User: A lone tryptophan sits among the loops of a site on 2-C-methyl-D-erythritol 2,4-cyclodiphosphate synthase, from the Terrabacteria group. What makes a nanobody better against this site?

Target sequence: MLRVGSGLDVHAFALDVPLWLGGILIPHSHGLAGHSDGDVAVHALIDALLGAAGRGDIGEWFPSTDERWRRTRSTEMLRHVWSALKDDDWRLENVDLTIVAAEPRLAGYRQPMRLAIADALTCEIGQVSLKATTTDGMGAIGRAEGILAMATALLWRDDDQ

Starting nanobody: QVQLVESGGSLVQPGGSLRLSCAASGRNVNDLIIGWFRQAPGKEREFVAAILWSSGLTNYADSAKGRFTLSRDNTKNTVYLQMNSLKPDDTAVYYCAAYDTGGYDEDDEGEPYWGQGTQVTVSS

Backbone model:
Amino acid sequence: MLRVGSGLDVHAFALDVPLWLGGILIPHSHGLAGHSDGDVAVHALIDALLGAAGRGDIGEWFPSTDERWRRTRSTEMLRHVWSALKDDDWRLENVDLTIVAAEPRLAGYRQPMRLAIADALTCEIGQVSLKATTTDGMGAIGRAEGILAMATALLWRDDDQ
Amino acid sequence: QVQLVESGGSLVQPGGSLRLSCAASGRNVNDLIIGWFRQAPGKEREFVAAILWSSGLTNYADSAKGRFTLSRDNTKNTVYLQMNSLKPDDTAVYYCAAYDTGGYDEDDEGEPYWGQGTQVTVSS
């Protein structure tokens, strides 16, 4: 059976915090606020996977009160979730991510992001699509107050369970 | 701080082969993605290929698939780009870049480090 899930996450910029996005560190004057590394793209992907499997959301799996995951790279959170879904016989068909940001410019980072995500999902690079766009200067994202990410995941599992 | 040194760029005839090298120093490469980009005159820099050091997972641009192969040498902290069946359209300055995936000492600056580039010219 096929199952689709989606995730959406938004984080505000914070001063003197490194910018983790799409599983890689990006040079910028600000990073994203959060309990973990603030990687909004990986967070959206986690929610998409969990939604597809009907297994809740990132907040249920990684409560801010749980010290085990404090300061953890979001890609390690992703590996943890995906390992649990694989143990429940879910397989990945594909994922598609969109990052919406006024800054920094992301064109040179998209392919490395795909590689980092494909590694975390132990999948082929062709199963990971990642796009970057802007809001044409409109709204909070257009004023560079933060970054928004969306993800869609398509999973499948044999019907006999 | 990561330092990247490219080498191996040369003039070759169409159909020829070259091997480019990207030597990384200054930190543990295990947390890095090492990529190759190229820029032809009057064009934007474009992706060629990348390798995640820790797993060896690779990604190739469509223009590189089947002709170019990445490999790594853990003892030299070096990534090689073997380029076969070269065409005039492959003429460009080739740049090596490094991307941090989660390593990090406080000294990390978090930016892709670019080498100075190495010129590849494919011409009769």
């Amino acid at each position: 059976m096929l199952r689709v899930g989606s995730g959406l996450d938004v984080h505000a910029f914070a001063l003197d915090v490194p910018l983790w996005l799409g599983g890689i560190l990006i040079p910028h004057s600000h990073g994203l606020a959060g309990h973990s590394d603030g990687d909004v793209a990986v967070h959206a992907l986690i929610d998409a996977l969990l939604g597809a499997a009907g297994r809740g959301d990132i907040g249920e799996w990684f409560p801010s009160t749980d010290e085990r995951w404090r300061r953890t790279r979001s890609t390690e959170m992703l590996r943890h979730v995906w390992s649990a879904l694989k143990d429940d016989d879910w397989r990945l068909e594909n994922v598609d991510l969109t990052i919406v940001a006024a800054e920094p410019r992301l064109a040179g980072y998209r392919q490395p992001m795909r590689l980092a995500i494909a590694d975390a999902l132990t999948c082929e690079i062709g199963q990971v699509s990642l796009k970057a766009t802007t809001t044409d200067g409109m709204g909070a994202i257009g004023r560079a107050e933060g970054i928004l990410a969306m993800a869609t995941a398509l999973l499948w599992r044999d019907d006999d369970q | 701080q990561v330092q990247l040194v490219e080498s191996g760029g040369s003039l070759v005839q169409p159909g020829g082969s070259l091997r480019l090298s990207c030597a990384a120093s200054g930190r543990n490469v295990n947390d890095l993605i090492i990529g190759w980009f190229r820029q032809a005159p009057g064009k934007e820099r474009e992706f060629v290929a990348a390798i995640l050091w820790s797993s060896g997972l690779t990604n190739y641009a469509d223009s590189a698939k089947g002709r170019f192969t990445l490999s790594r040498d853990n003892t030299k902290n070096t990534v090689y780009l073997q380029m076969n069946s070269l065409k005039p359209d492959d003429t460009a300055v080739y740049y090596c870049a490094a991307y941090d995936t989660g390593g990090y000492d406080e000294d990390d600056e978090g930016e892709p480090y670019w080498g100075q580039g190495t010129q590849v010219t494919v011409s009769s």

Expert: Every structure and binding effect here is computed, not measured. Numbering runs sequentially along each chain, with no antibody scheme. Initially, the binder's CDR1 and CDR2 loops meet a helix around the target's Leu115, while CDR3 reaches the loop carrying the target's Leu25.

User: How does Pro112Leu in the binder compare with the starting design in affinity?

Expert: It is predicted to fall far short, so proline stays. This CDR3 proline rests against the target's Pro27. Leucine also reaches the target's Leu25 and Tyr109, while the binder's Glu111 slips off Pro27 and new framework contacts appear. The added contacts do not explain the loss.

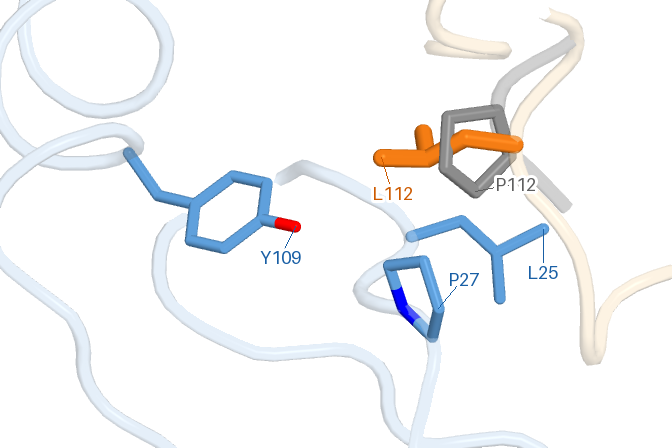
Pro112Leu, with the old binder overlaid on the new pose, shows the old side chain in gray, the new in orange, and target Leu25, Pro27 and Tyr109 in blue. The close-ups each come from a single predicted structure, whose polar contacts are dashed; the text follows the consensus of the predictions, so the two can differ.

User: Would Asn59His help or hurt?

Expert: It is predicted to hurt badly. In CDR2, asparagine hydrogen-bonds to the target's Gln111 and lies against its Ile125. The histidine variant cannot be placed reliably, so a poor fit for the larger ring is only a guess.

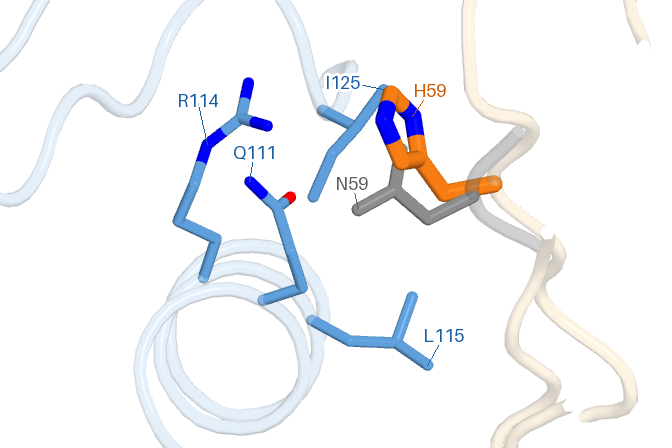
Asn59His, overlaid on the earlier pose, with target Gln111, Arg114, Leu115 and Ile125.

User: Would Gly110Asn make the binder better?

Expert: Probably not; predicted binding looks unchanged, and glycine stays. This CDR3 glycine only grazes the target's Leu25, Ile26 and Pro27, and asparagine merely brushes its His28. Neither seems to contribute much.

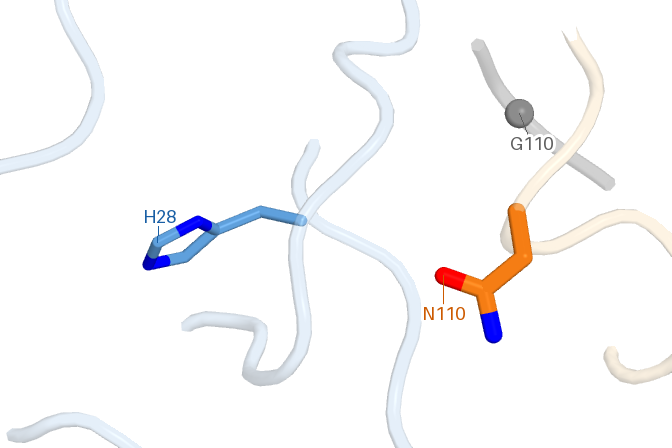
Gly110Asn, with the old binder overlaid on the new pose, beside target His28.

User: What does Asp100Val do to the strength of the complex?

Expert: It strengthens the modelled complex, giving the best design so far. Both residues at this CDR3 position lie against the target's Leu25 and share a backbone hydrogen bond with it. Valine plausibly suits that greasy neighbour better than a carboxylate, which is costly to shield from water. The binder's Tyr99 also gains contact with the target's Ile24.

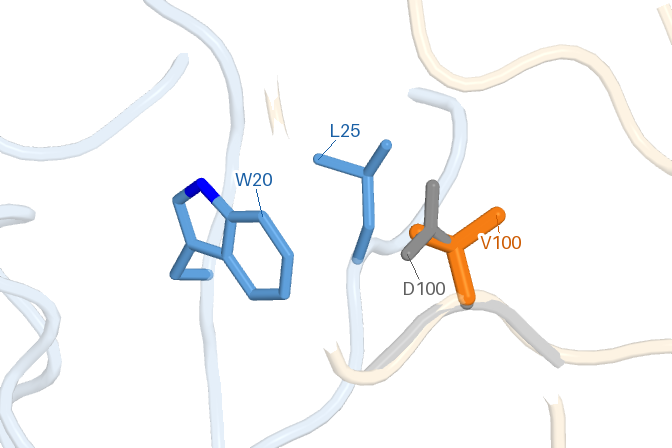
Asp100Val with target Trp20 and Leu25.

User: Is Leu57Asn predicted to improve on that design?

Expert: No, it is a setback. This CDR2 leucine covers the target's Leu115, Ala118 and Asp119. Asparagine trades that packing for a hydrogen bond to Asp119, which apparently does not repay the lost nonpolar contact.

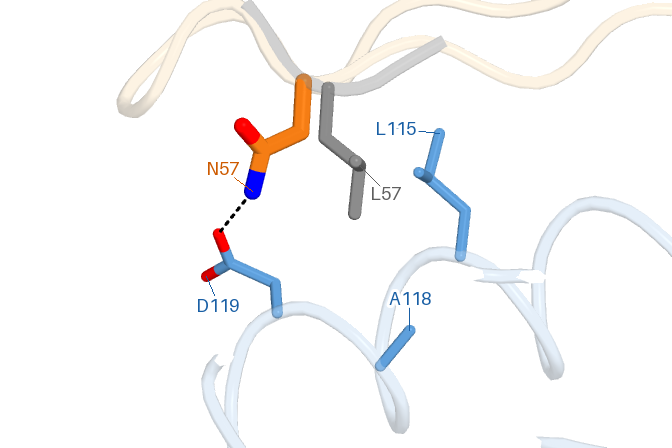
Leu57Asn with target Leu115, Ala118 and Asp119.

User: How does Leu57Phe compare with the best design so far?

Expert: Its predicted affinity is far lower. Phenylalanine meets the same helix residues as leucine, while the binder's Tyr104 loses the target's Trp20. The rigid ring may shift how the binder sits, so hydrophobicity alone seems insufficient.

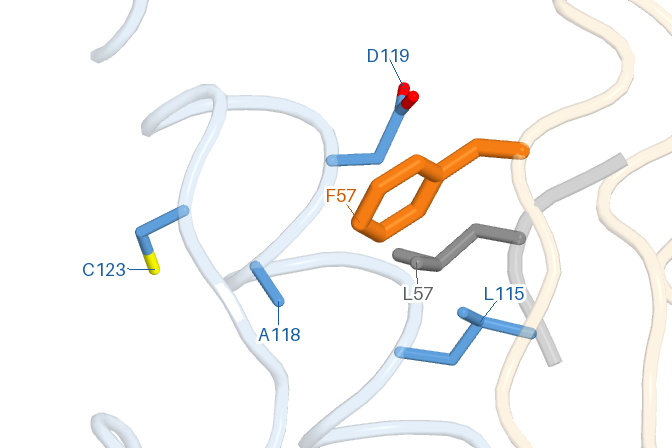
Leu57Phe with target Leu115, Ala118, Asp119 and Cys123.

User: Would Tyr99Phe help or hurt the interaction?

Expert: It is predicted to help, and it is carried forward with Val100. Removing this CDR3 hydroxyl removes a hydrogen bond to the backbone of the target's Gly108. The ring also leaves the target's Ile24 but stays against its Tyr109 and Pro112. Perhaps burying the hydroxyl costs more than its bond returns.

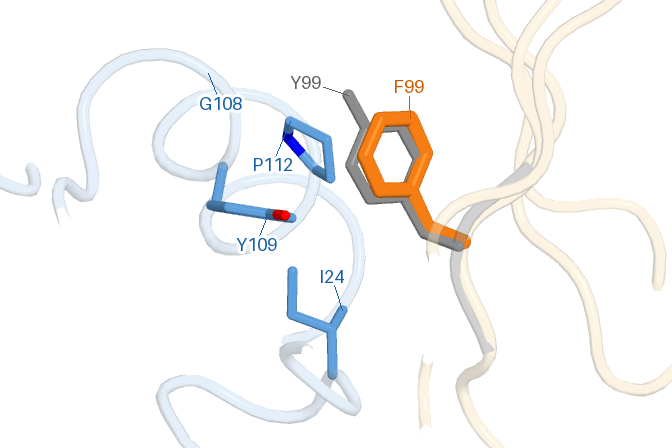
Tyr99Phe with target Ile24, Gly108, Tyr109 and Pro112.

User: On this background, would Pro112Leu make the binder better?

Expert: Probably not; computed binding is about the same, so proline remains. Leucine keeps proline's contact with the target's Pro27 and adds its Tyr109. The heavy penalty of the first step is absent with Phe99 and Val100 present, suggesting that this mutation's effect depends on the surrounding loop.

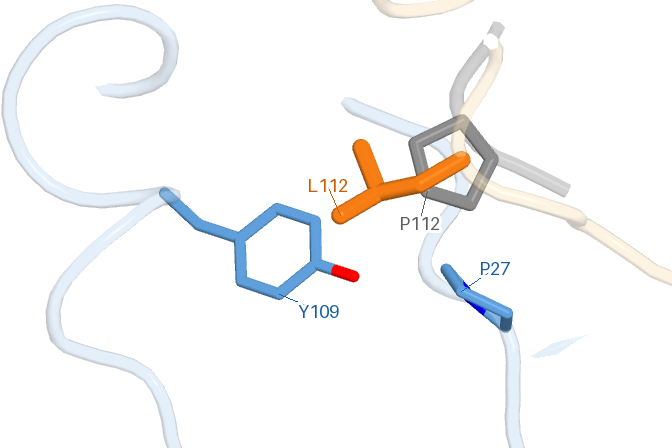
Binder Pro112Leu with target Pro27 and Tyr109.

User: What does Ile33Leu do to the complex?

Expert: It weakens predicted binding. Either CDR1 side chain sits against the target's Pro112 and Leu115, and the binder's Phe99 even gains the target's Ile24. The contacts leave the loss unexplained, though isoleucine's branching may fit better.

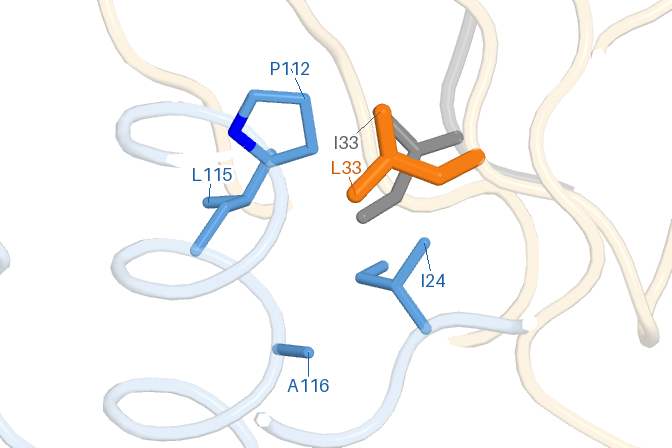
Ile33Leu with target Ile24, Pro112, Leu115 and Ala116.

User: Is Leu57Tyr expected to be an improvement?

Expert: No, a large step backward. Tyrosine retains the target's Ala118 and Asp119 but loses leucine's contact with its Leu115. Together with asparagine and phenylalanine, this suggests that the helix prefers a medium-sized aliphatic partner here.

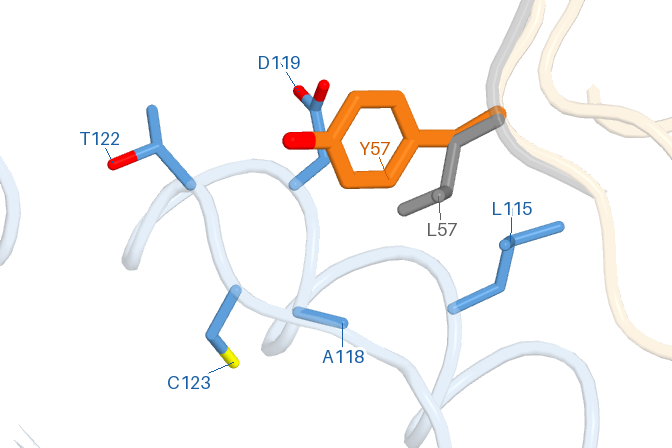
Leu57Tyr with target Leu115, Ala118, Asp119, Thr122 and Cys123.

User: How does Glu109Lys compare in affinity?

Expert: It is predicted to outperform the best design so far, and is kept. This CDR3 glutamate hardly reaches the target's Pro27, whereas lysine lies along the target's Asp16 and Val17 and hydrogen-bonds to the Asp16 backbone. A positive charge plausibly suits that acidic neighbour. The binder's Thr101 and Gly103 also gain hydrogen bonds to the target's Gly23 and Arg73, respectively.

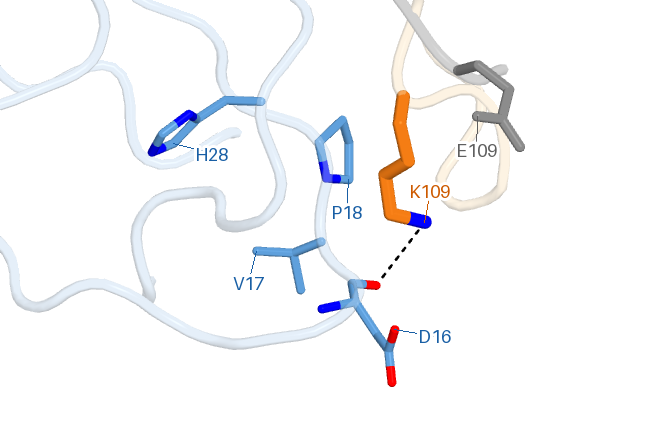
Glu109Lys with target Asp16, Val17, Pro18 and His28.

User: Would Glu111Thr help or hurt?

Expert: Hurt, according to the prediction. Both residues only skim the target's Pro27, so the effect is probably indirect. Elsewhere in CDR3, Thr101 and Gly103 lose those hydrogen bonds, and Phe99 parts from the target's Ile24.

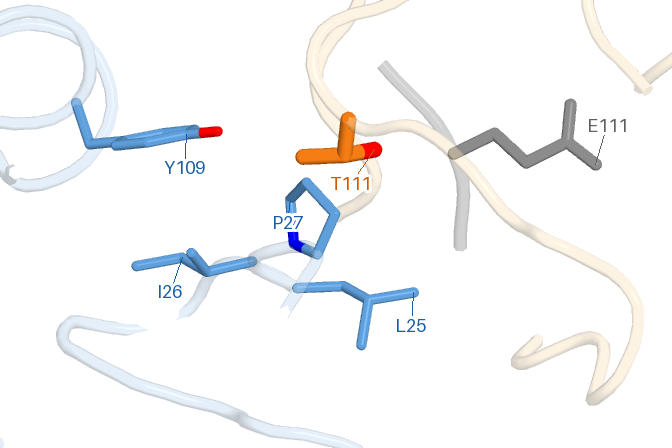
Glu111Thr, with the old binder overlaid on the new pose, near target Leu25, Ile26, Pro27 and Tyr109.

User: Would Asp105Gly make the binder better?

Expert: Probably not; modelled binding looks worse. Aspartate scarcely meets the target's Pro18, and glycine's contacts are just as faint. The binder's Tyr104 swaps packing on the target's Trp20 for a backbone hydrogen bond, and the binder's Glu106 loses packing against the target's Arg71. Glycine's flexibility may unsettle CDR3.

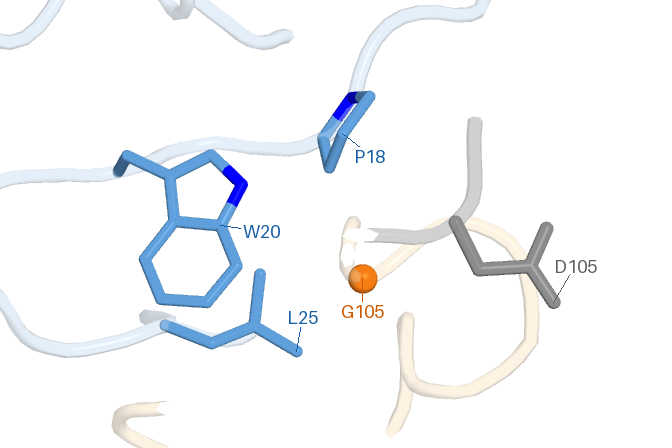
Asp105Gly, with the old binder overlaid on the new pose, near target Pro18, Trp20 and Leu25.

User: What does Glu106Tyr do to the strength of the complex?

Expert: Nothing notable is predicted, so glutamate stays. This CDR3 glutamate rests on the target's Arg71 and forms a salt bridge with it. Tyrosine instead meets the target's Val17, while the binder's Lys109 trades its hydrogen bond to the target's Asp16 for a salt bridge. The gains and losses may cancel.

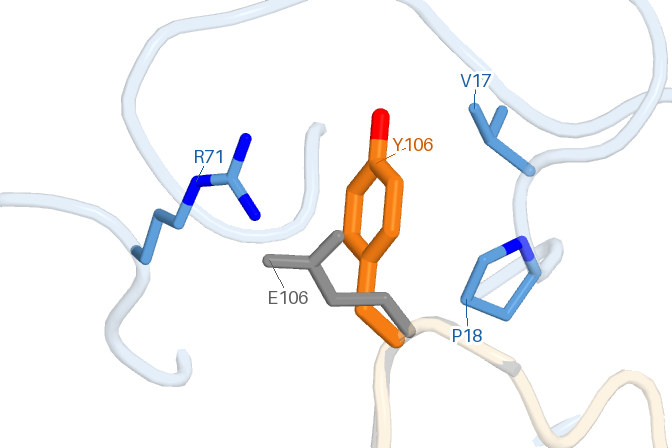
Glu106Tyr with target Val17, Pro18 and Arg71.

User: Is Glu106Asp predicted to improve on the best design so far?

Expert: No, it loses ground. Aspartate keeps the charge but seems too short to hold the target's Arg71 and, unlike tyrosine, finds no lasting alternative. Hydrogen bonds from the binder's Thr101 to the target's Gly23, and from Gly103 to the target's Arg73, also disappear.

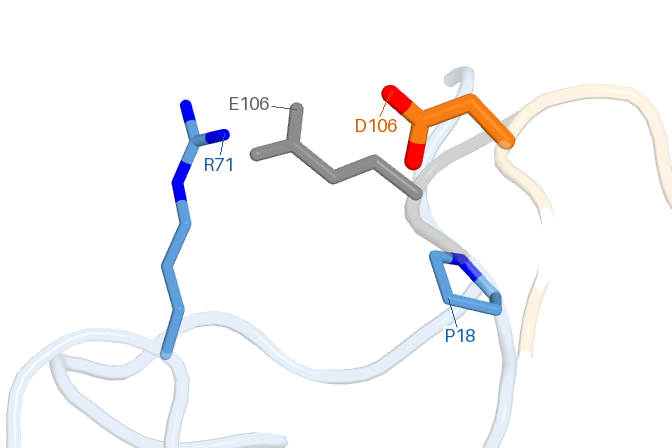
Glu106Asp with target Pro18 and Arg71.

User: Which design comes out best overall?

Expert: The one combining Tyr99Phe, Asp100Val and Glu109Lys, which has a confidently modelled interface and is predicted to bind far better than the start.

Its sequence: QVQLVESGGSLVQPGGSLRLSCAASGRNVNDLIIGWFRQAPGKEREFVAAILWSSGLTNYADSAKGRFTLSRDNTKNTVYLQMNSLKPDDTAVYYCAAFVTGGYDEDDKGEPYWGQGTQVTVSS

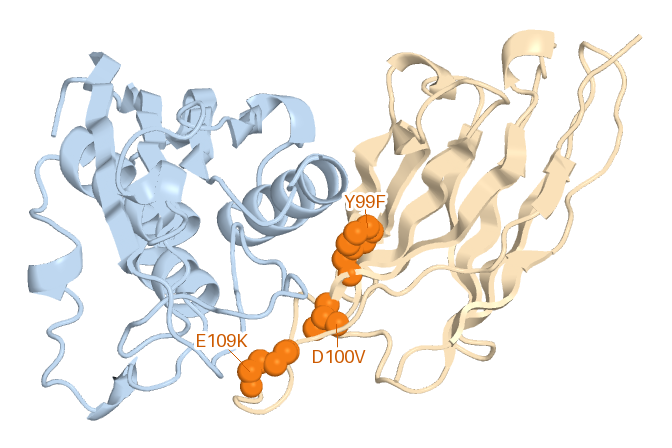
The whole final complex, with the target pale blue, the binder pale orange, and the side chains changed by Tyr99Phe, Asp100Val and Glu109Lys as orange spheres.

User: What does this target want from a binder?

Expert: Along the target's helix from Gln111 to Asp119, the predictions favor aliphatic packing from the binder's Ile33 and Leu57, alongside hydrogen bonds from its Ser55 and Asn59. In CDR3, they favor nonpolar Phe99 against the target's Tyr109 and Pro112, Val100 against its Leu25, and positive Lys109 beside its Asp16. The binder's Tyr104 covers the target's Trp20, and binder position 106 does best with enough reach to find a partner, as glutamate or tyrosine has.

In the binder, the predictions argue against aromatic rings or asparagine at 57, histidine at 59, leucine at 33 and aspartate at 106, while leucine at 112 is neutral at best. They also favor keeping Asp105 and Glu111, which hardly touch the target but may shape the loop that does.